Designing a minibinder for a bacterial DUF86 domain-containing protein

The binder covers a mostly helical surface of its target, a bacterial DUF86 domain-containing protein. Arginines lie among exposed isoleucines there, with a histidine nearby and aspartates in the adjoining loops.

Target sequence: MSNRNDKLLLEDILEASSKILDYTVNMNLDSFFNDEKTKDAVARNFEIIGEASNRISESVKKKNQDIDWIRLRGFRNRIVHDYFGVDFTIVWSIIENNLEELNDKVKQILSNFK

Starting binder, 73 residues: NKILEKIYKILKKIDKPLQKIILALYDMMEEAESKGNKKAVKILASILKILNKIEFKLYKKVQKVKKEIKASQ

Folding the sequences together gives this model.
């Protein structure tokens, strides 16, 4: 029961992170910053990632502490409660430096689900 | 570069508890919203604006140091 719920939540994270990577391929900070449609789509998918991160069991989080679950949850909160105060240079930094690693780790976790 | 790795670990030790405090304050704000406590929501939102500014600046430093460690490898 709980494993099945965690699997679905991890699949949501994988899909949303894959969408962000696809939307931002061949972009840089300047092109991202000036693309309001892409920024909104990216923020929506980070909100999905953060919502799923809130709901994933503590056992999965404890086994996968190299994922910054607290950051993902915090990002959702900032988007939901203060979207216009979101610093998109930080959003870009996460996309550029962290998101592919998150996507790969989630794939690995999912490959081990039975 | 061992000094950069030590700086990185120290910055994370500061940033992680700050992130947890911010999460807890958001949980309190959402509870206050559900109960219609507009005064508590207003106070928590103003505190969160301050703490988010501090955490944004700290996290930019964390990312900069991490990037410099990778460049030295």
């Amino acid at each position: 029961m709980s494993n099945r719920n965690d699997k679905l939540l991890l699949e949501d994270i994988l899909e949303a992170s894959s969408k962000i990577l696809d939307y931002t391929v061949n972009m840089n900070l300047d092109s991202f910053f000036n693309d309001e449609k892409t920024k909104d789509a990216v923020a929506r998918n980070f909100e999905i990632i953060g919502e799923a991160s809130n709901r994933i069991s503590e056992s999965v989080k404890k086994k996968n502490q190299d994922i910054d679950w607290i950051r993902l949850r915090g990002f959702r909160n900032r988007i939901v409660h203060d979207y216009f105060g979101v610093d998109f240079t930080i959003v870009w930094s996460i996309i550029e430096n962290n998101l592919e690693e998150l996507n790969d780790k989630v794939k690995q976790i999912l490959s081990n689900f039975k | 570069n061992k000094i950069l790795e030590k700086i990185y670990k120290i910055l994370k030790k500061i940033d992680k508890p700050l992130q947890k405090i911010i999460l807890a304050l958001y949980d309190m704000m959402e509870e206050a919203e559900s109960k219609g406590n507009k005064k508590a929501v207003k106070i928590l939102a103003s505190i969160l604006k301050i703490l988010n500014k501090i955490e944004f600046k700290l996290y930019k430093k964390v990312q900069k140091v991490k990037k410099e460690i990778k460049a030295s490898q």

The binder's helix 1 runs along target residues D68 to H81. Its helix 2 shares target R71 and R78 with helix 1 and also covers the stretch from D87 to N98. All the structures and effects described here come from computed predictions, and none from measurement. Every swap is in the binder, and each mutant is made from the running best and compared with it.

1. Q: What does L23F+K70D do to the starting design? A: Predicted binding is much weaker. L23, on helix 1, rests against target I70 and R73, whereas binder K70 on helix 2 has no lasting partner. The mutant cannot be placed reliably on the target. Crowding by the larger ring is plausible, but the two swaps are not separated.

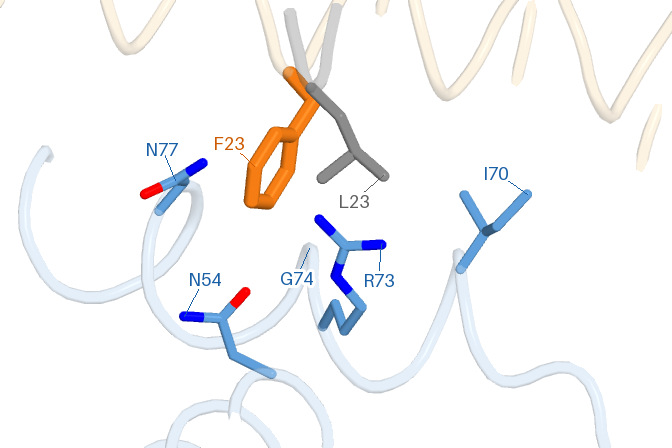
L23F is shown with target N54, I70, R73, G74 and N77, the old side chain in gray, the new in orange and target residues in blue. The close-ups each come from a single predicted structure, whose polar contacts are dashed; the description keeps to bonds found in a majority of the models.

2. Q: And L23N, a polar side chain at the same place? A: This mutant comes out ahead in the prediction and becomes the running best. Asparagine keeps leucine's contact with target R73 and forms hydrogen bonds to target N77 and the backbone of I70. Binder D27 also gains a salt bridge to target R73, and binder Y26 meets target R78. The site seems to suit a compact amide that can satisfy polar groups as leucine cannot.

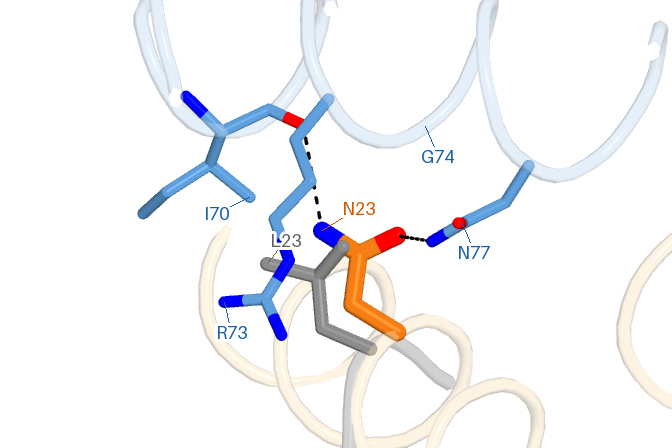
L23N is shown with target I70, R73, G74 and N77.

3. Q: How does A24K+K60L fare? A: It is expected to be a weaker binder. Position 24 on helix 1 has no consistent contact before or after. On helix 2, K60 pairs with target D87 and lies against I90, while leucine only grazes target S93. Losing that charge pair is a likely cost.

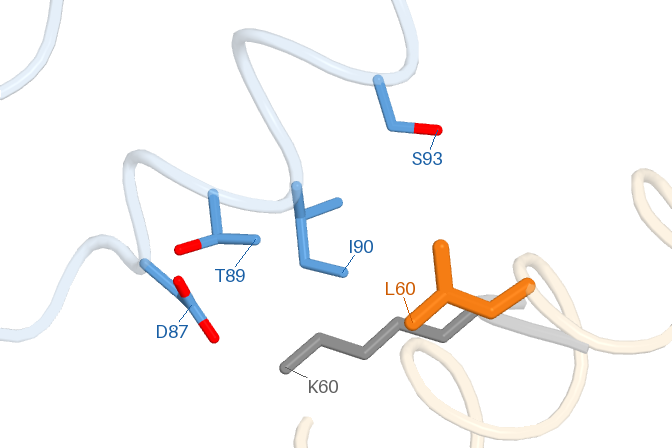
K60L appears beside target D87, T89, I90 and S93.

4. Q: What if two hydrophobic side chains shrink, as in I22A+F56L? A: The mutant falls far behind in the prediction. Alanine gives up I22's faint contact from helix 1 to target R78. On helix 2, F56 spans target R78, D87 and I90, but leucine reaches only I90. Both swaps withdraw from that arginine and offer nothing in exchange, which may explain the drop.

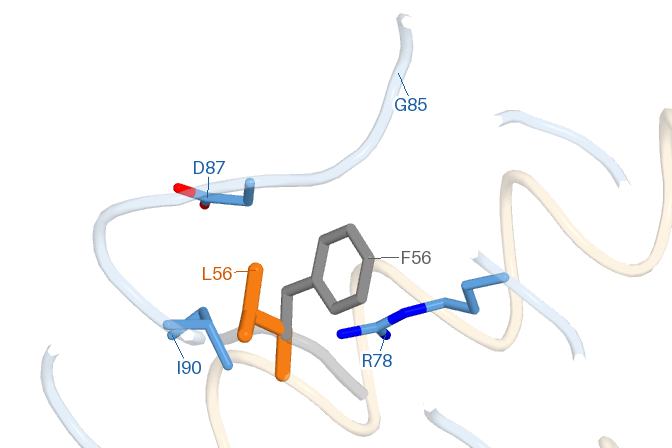
F56L is drawn with target R78, G85, D87 and I90.

5. Q: Where does D15G+Y59L land? A: Far behind in the prediction, with no dependable bound arrangement. In the running best, D15 on helix 1 forms a salt bridge with target R71, and Y59 on helix 2 covers target R71, I90 and I94. Glycine removes the charge and tends to loosen helices, though this pair cannot tell us which swap is responsible.

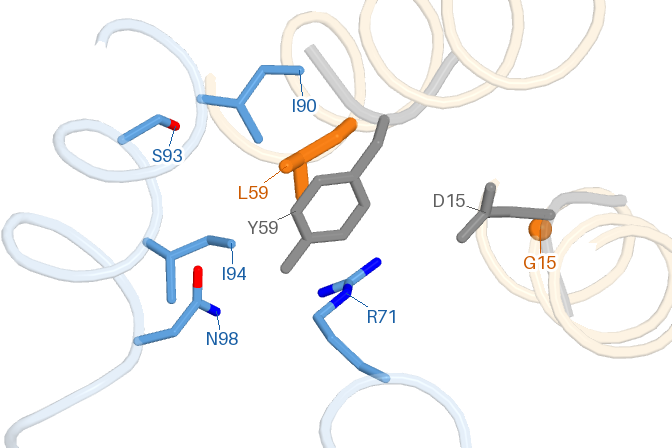
D15G+Y59L is shown with target R71, I90, S93, I94 and N98.

6. Q: What comes of exchanging one positive residue for another, K16R? A: Predicted binding is essentially unchanged, and K16 stays. Both side chains lean from helix 1 onto target I70. Arginine adds a salt bridge to target D68, while binder Q63 loses its hydrogen bond to target N98. A new salt bridge need not bring a net gain.

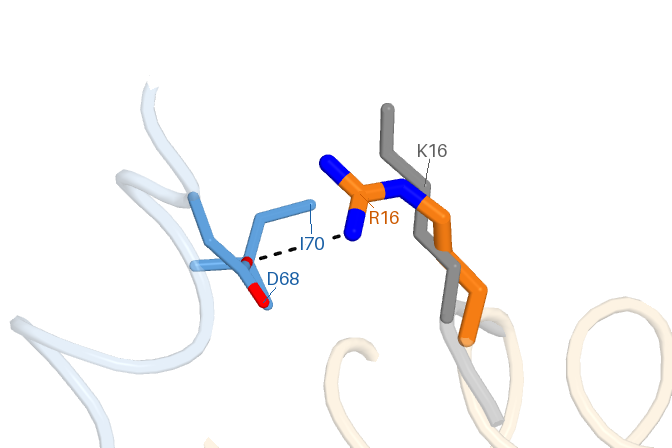
K16R appears with target D68 and I70.

7. Q: What should we expect of K20I+K67R? A: Predicted binding is stronger, and both swaps join the running best. Position 20 on helix 1 touches target I70 either way, but isoleucine may be the better hydrophobic partner. Late in helix 2, position 67 trades a salt bridge with target E96 for contact with N97. Neither swap can take the credit alone.

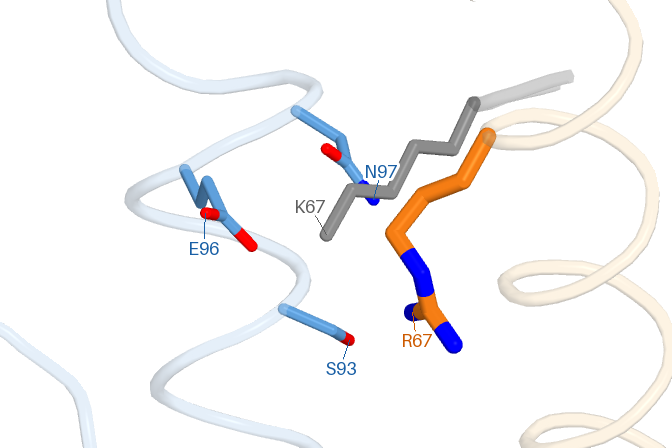
K67R is drawn beside target S93, E96 and N97.

8. Q: Suppose two aromatics on helix 2 are replaced, with F56D+Y59L? A: The mutant comes out ahead in the prediction and is the new running best. Where phenylalanine simply lay against target R78, D56 forms a salt bridge, and it still touches target I90. L59 keeps target R71 and I90 but lets go of I94. Meanwhile target R78 loses its contact with binder Y26 and its polar bonds to binder N52 and E55. Aspartate may be a better partner for this arginine, although the swaps are not isolated. Leucine at 59 is tolerated here, which casts suspicion on D15G in mutant 5.

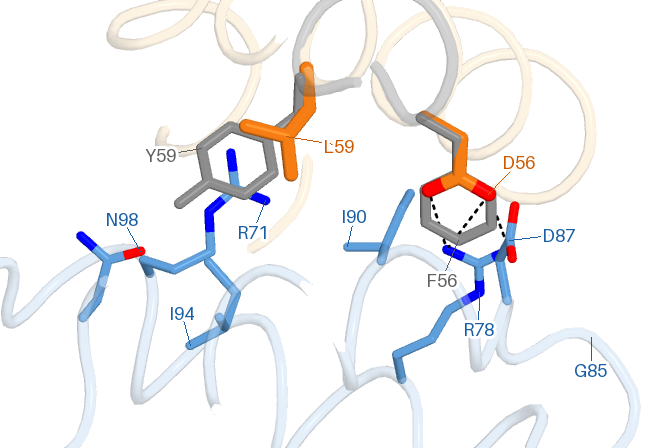
F56D+Y59L is shown with target R71, R78, G85, D87, I90, I94 and N98.

9. Q: Staying on helix 2, what about N52E+E55G? A: This is expected to be a much weaker binder. E52 adds a salt bridge to the contact N52 had with target R78. G55 replaces a salt bridge to target R71 with a backbone hydrogen bond, and binder Q19 loses its hydrogen bonds to that arginine. The disturbance around target R71 probably contributes to the loss.

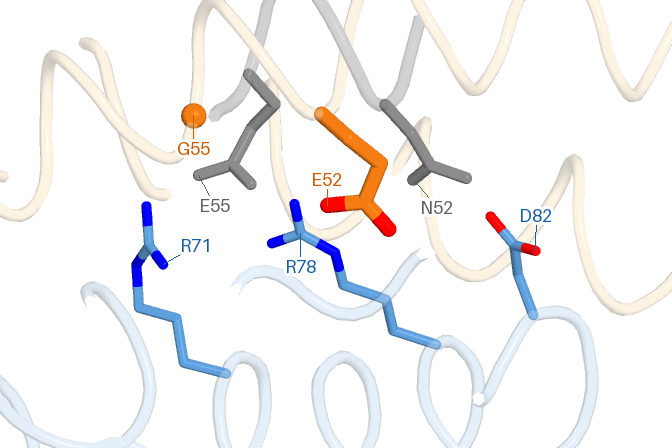
N52E+E55G appears with target R71, R78 and D82.

10. Q: How does Q19Y+N52E compare? A: Predicted binding is far weaker, and no trustworthy complex emerges. In the running best, Q19 on helix 1 nestles against target I70 and R71 and hydrogen-bonds to the arginine's side chain and backbone, while N52 touches target R78. Tyrosine is unlikely to reproduce those bonds, but there are no new contacts to inspect.

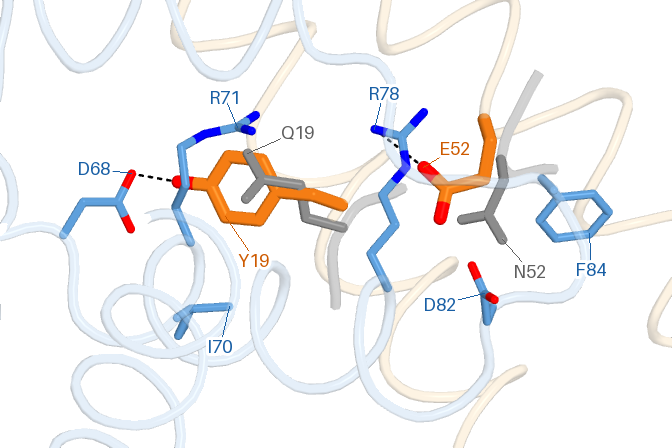
Q19Y+N52E is drawn with target D68, I70, R71, R78, D82 and F84.

11. Q: And the pairing I20Q+N52E? A: It also ends up far behind in the prediction. Glutamine still meets target I70, as isoleucine did, and binder E52 and E55 both gain salt bridges to target R78. These contacts do not explain the result. Perhaps another acid near binder E55 and D56 concentrates too much negative charge, or position 20 misses its hydrophobic side chain.

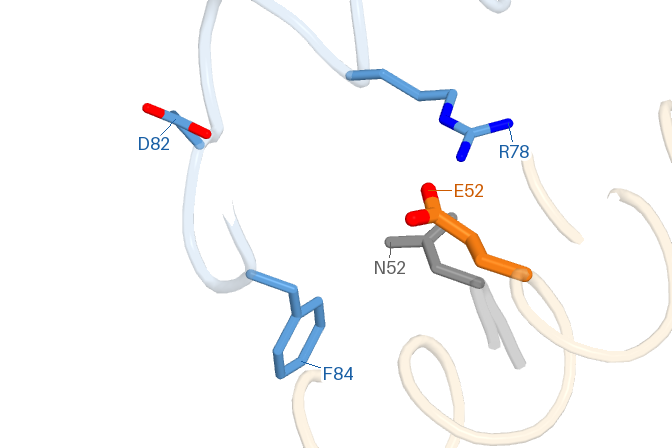
N52E is shown beside target R78, D82 and F84.

12. Q: What happens with D27G+L59M? A: The expected result is a much weaker binder, with no reliable placement on the target. Glycine removes the helix 1 acid that pairs with target R73. Methionine puts a longer, more flexible chain where L59 fits against target R71 and I90. Either change could be costly.

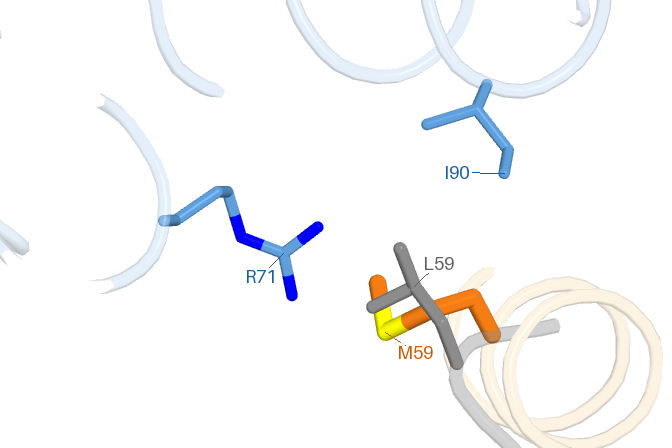
L59M appears with target R71 and I90.

13. Q: What if two lysines become neutral, through K16Q+K60L? A: Predicted binding is weaker. Q16 loses the salt bridge that K16 now makes with target D68 and only brushes I70. L60 holds on to target I90 but cannot pair with D87. Together with mutant 3, this suggests that positive charge is useful opposite the target's loop aspartates.

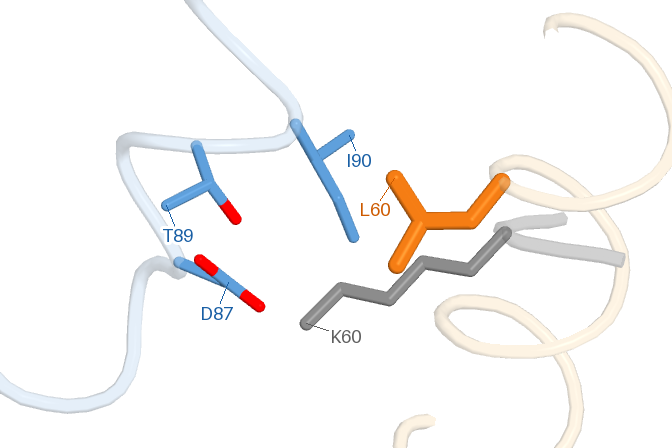
K60L is drawn with target D87, T89 and I90.

14. Q: How does helix 1 take K16N+E30Y? A: The mutant comes out far behind in the prediction. N16 retains target I70 but loses D68. Y30 still lies against target H81 and gains a hydrogen bond to N77, at the price of glutamate's salt bridge to target R76 and hydrogen bond to H81. Binder N23 also loses its hold on target I70 and R73, so the damage may be spread along the helix.

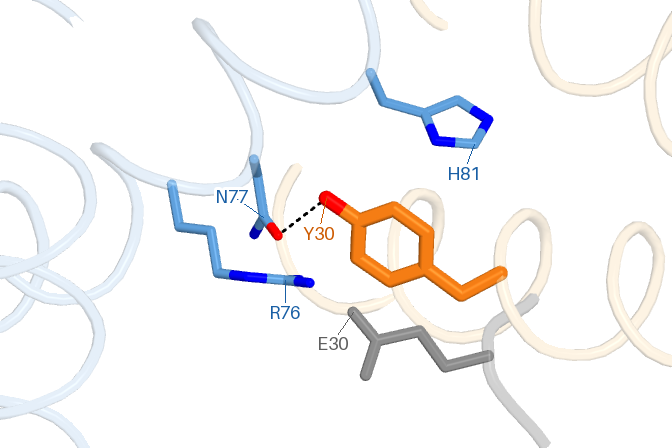
E30Y is shown with target R76, N77 and H81.

15. Q: On the same helix, what does Y26W+E33R give? A: Much weaker predicted binding, and a complex too uncertain to read. Y26 sits against target N77 and H81, while E33 only skims H81. Tryptophan may be too bulky, or the added arginine may be unwelcome near an arginine-rich surface.

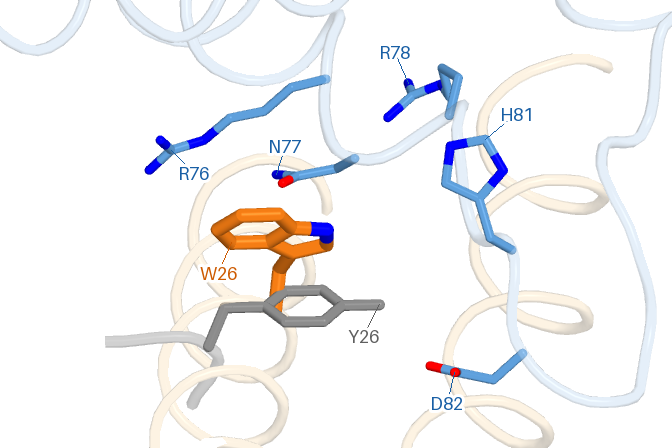
Y26W appears among target R76, N77, R78, H81 and D82.

16. Q: Where would you place Q19E+I20V? A: It comes out behind in the prediction. Valine keeps isoleucine's contact with target I70. E19 gains salt bridges to target R71 and R78 in place of glutamine's hydrogen bonds to R71. Glutamate cannot donate a hydrogen bond to a backbone carbonyl, so the amide may matter more than charge here, though the smaller valine could also contribute.

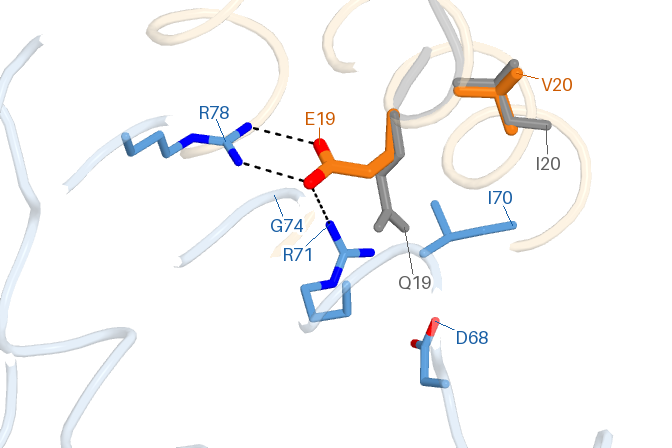
Q19E+I20V is drawn with target D68, I70, R71, G74 and R78.

17. Q: What does E55G do by itself? A: Predicted binding is weaker. As in mutant 9, the salt bridge to target R71 gives way to a backbone hydrogen bond, binder Q19 loses its hydrogen bonds, and binder D15 sits near the like-charged target D68. E55 thus seems to organize this region. The drop is larger in mutant 9, implying that N52E adds harm despite its salt bridge.

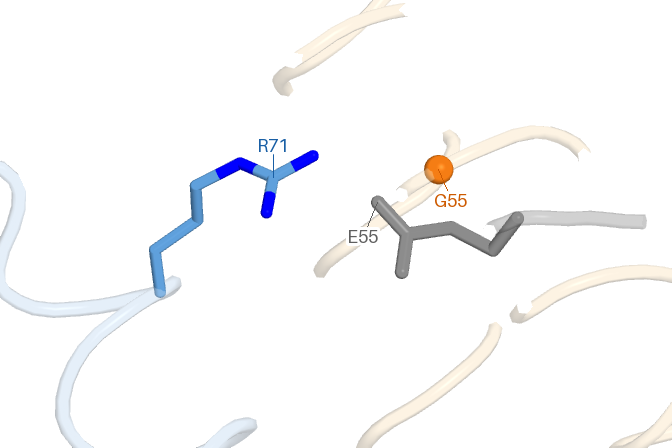
E55G is shown with target R71.

18. Q: How about Y26A+L59F, removing a ring from helix 1 and adding one to helix 2? A: This mutant is expected to be a far weaker binder. A26 keeps target N77 but loses H81, and F59 keeps target R71 but exchanges I90 for N98. The binder shifts, reaching target Y83 and F84 while its D15 parts from target R71. The new contacts apparently do not make up for the original fit.

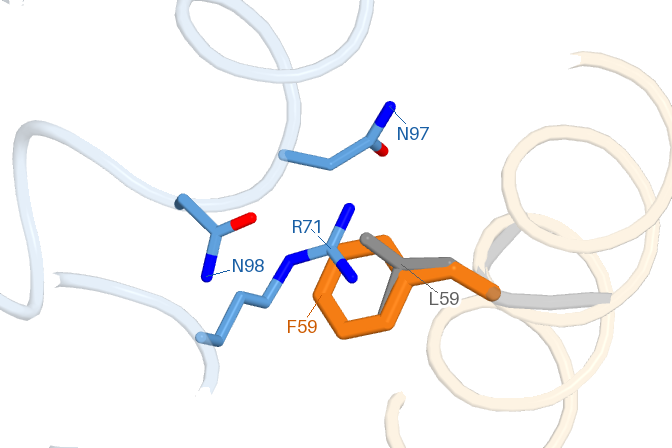
L59F appears with target R71, N97 and N98, with the old binder overlaid on the new pose.

19. Q: What does Q19Y do on its own? A: It falls behind in the prediction. Tyrosine stays against target I70 and R71, but hydrogen-bonds to D68 instead of R71. That again points to the value of glutamine's particular bonds. The loss is milder than in mutant 10, further implicating N52E.

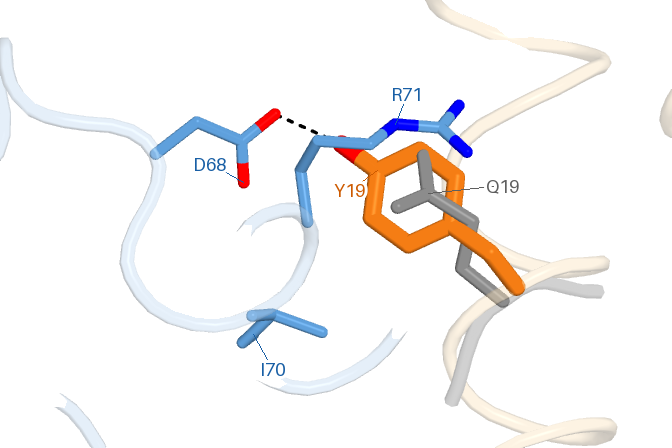
Q19Y is drawn with target D68, I70 and R71.

The overall best is mutant 8, which carries K20I+L23N+F56D+Y59L+K67R. Its predicted binding is much stronger than that of the starting design, and its interface is modelled with confidence.

Final sequence: NKILEKIYKILKKIDKPLQIIINALYDMMEEAESKGNKKAVKILASILKILNKIEDKLLKKVQKVKREIKASQ

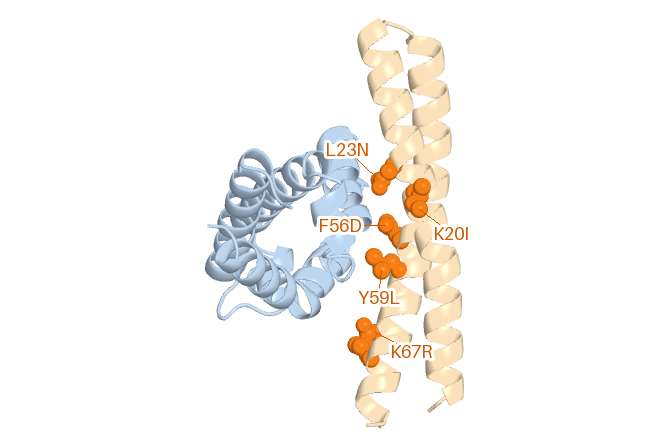
The whole final complex is shown with the target in pale blue, the binder in pale orange and the side chains that differ from the start as orange spheres.

What, then, does this target want? The predictions favor acids facing its arginines: binder D15 and E55 at target R71, D27 at target R73, E30 at target R76 and D56 at target R78. They also favor positive residues at binder 16 and 60, opposite target D68 and D87. Amides suit binder 19 and 23, where they reach the target's backbone, and L23N is the one gain traced to a single swap. Binder I20 and L59 supply moderately sized hydrophobic partners for target I70 and I90, while binder Y26 covers target H81. Many of these preferences rest on paired swaps and are correspondingly less certain.

The predictions disfavor designs that put glycine in place of interface acids, strip the lysines facing the loops, or introduce bulkier rings at binder 19, 23, 26 or 30. They also disfavor glutamate at binder 52, so even on this arginine-rich surface the value of an acid depends on where it sits.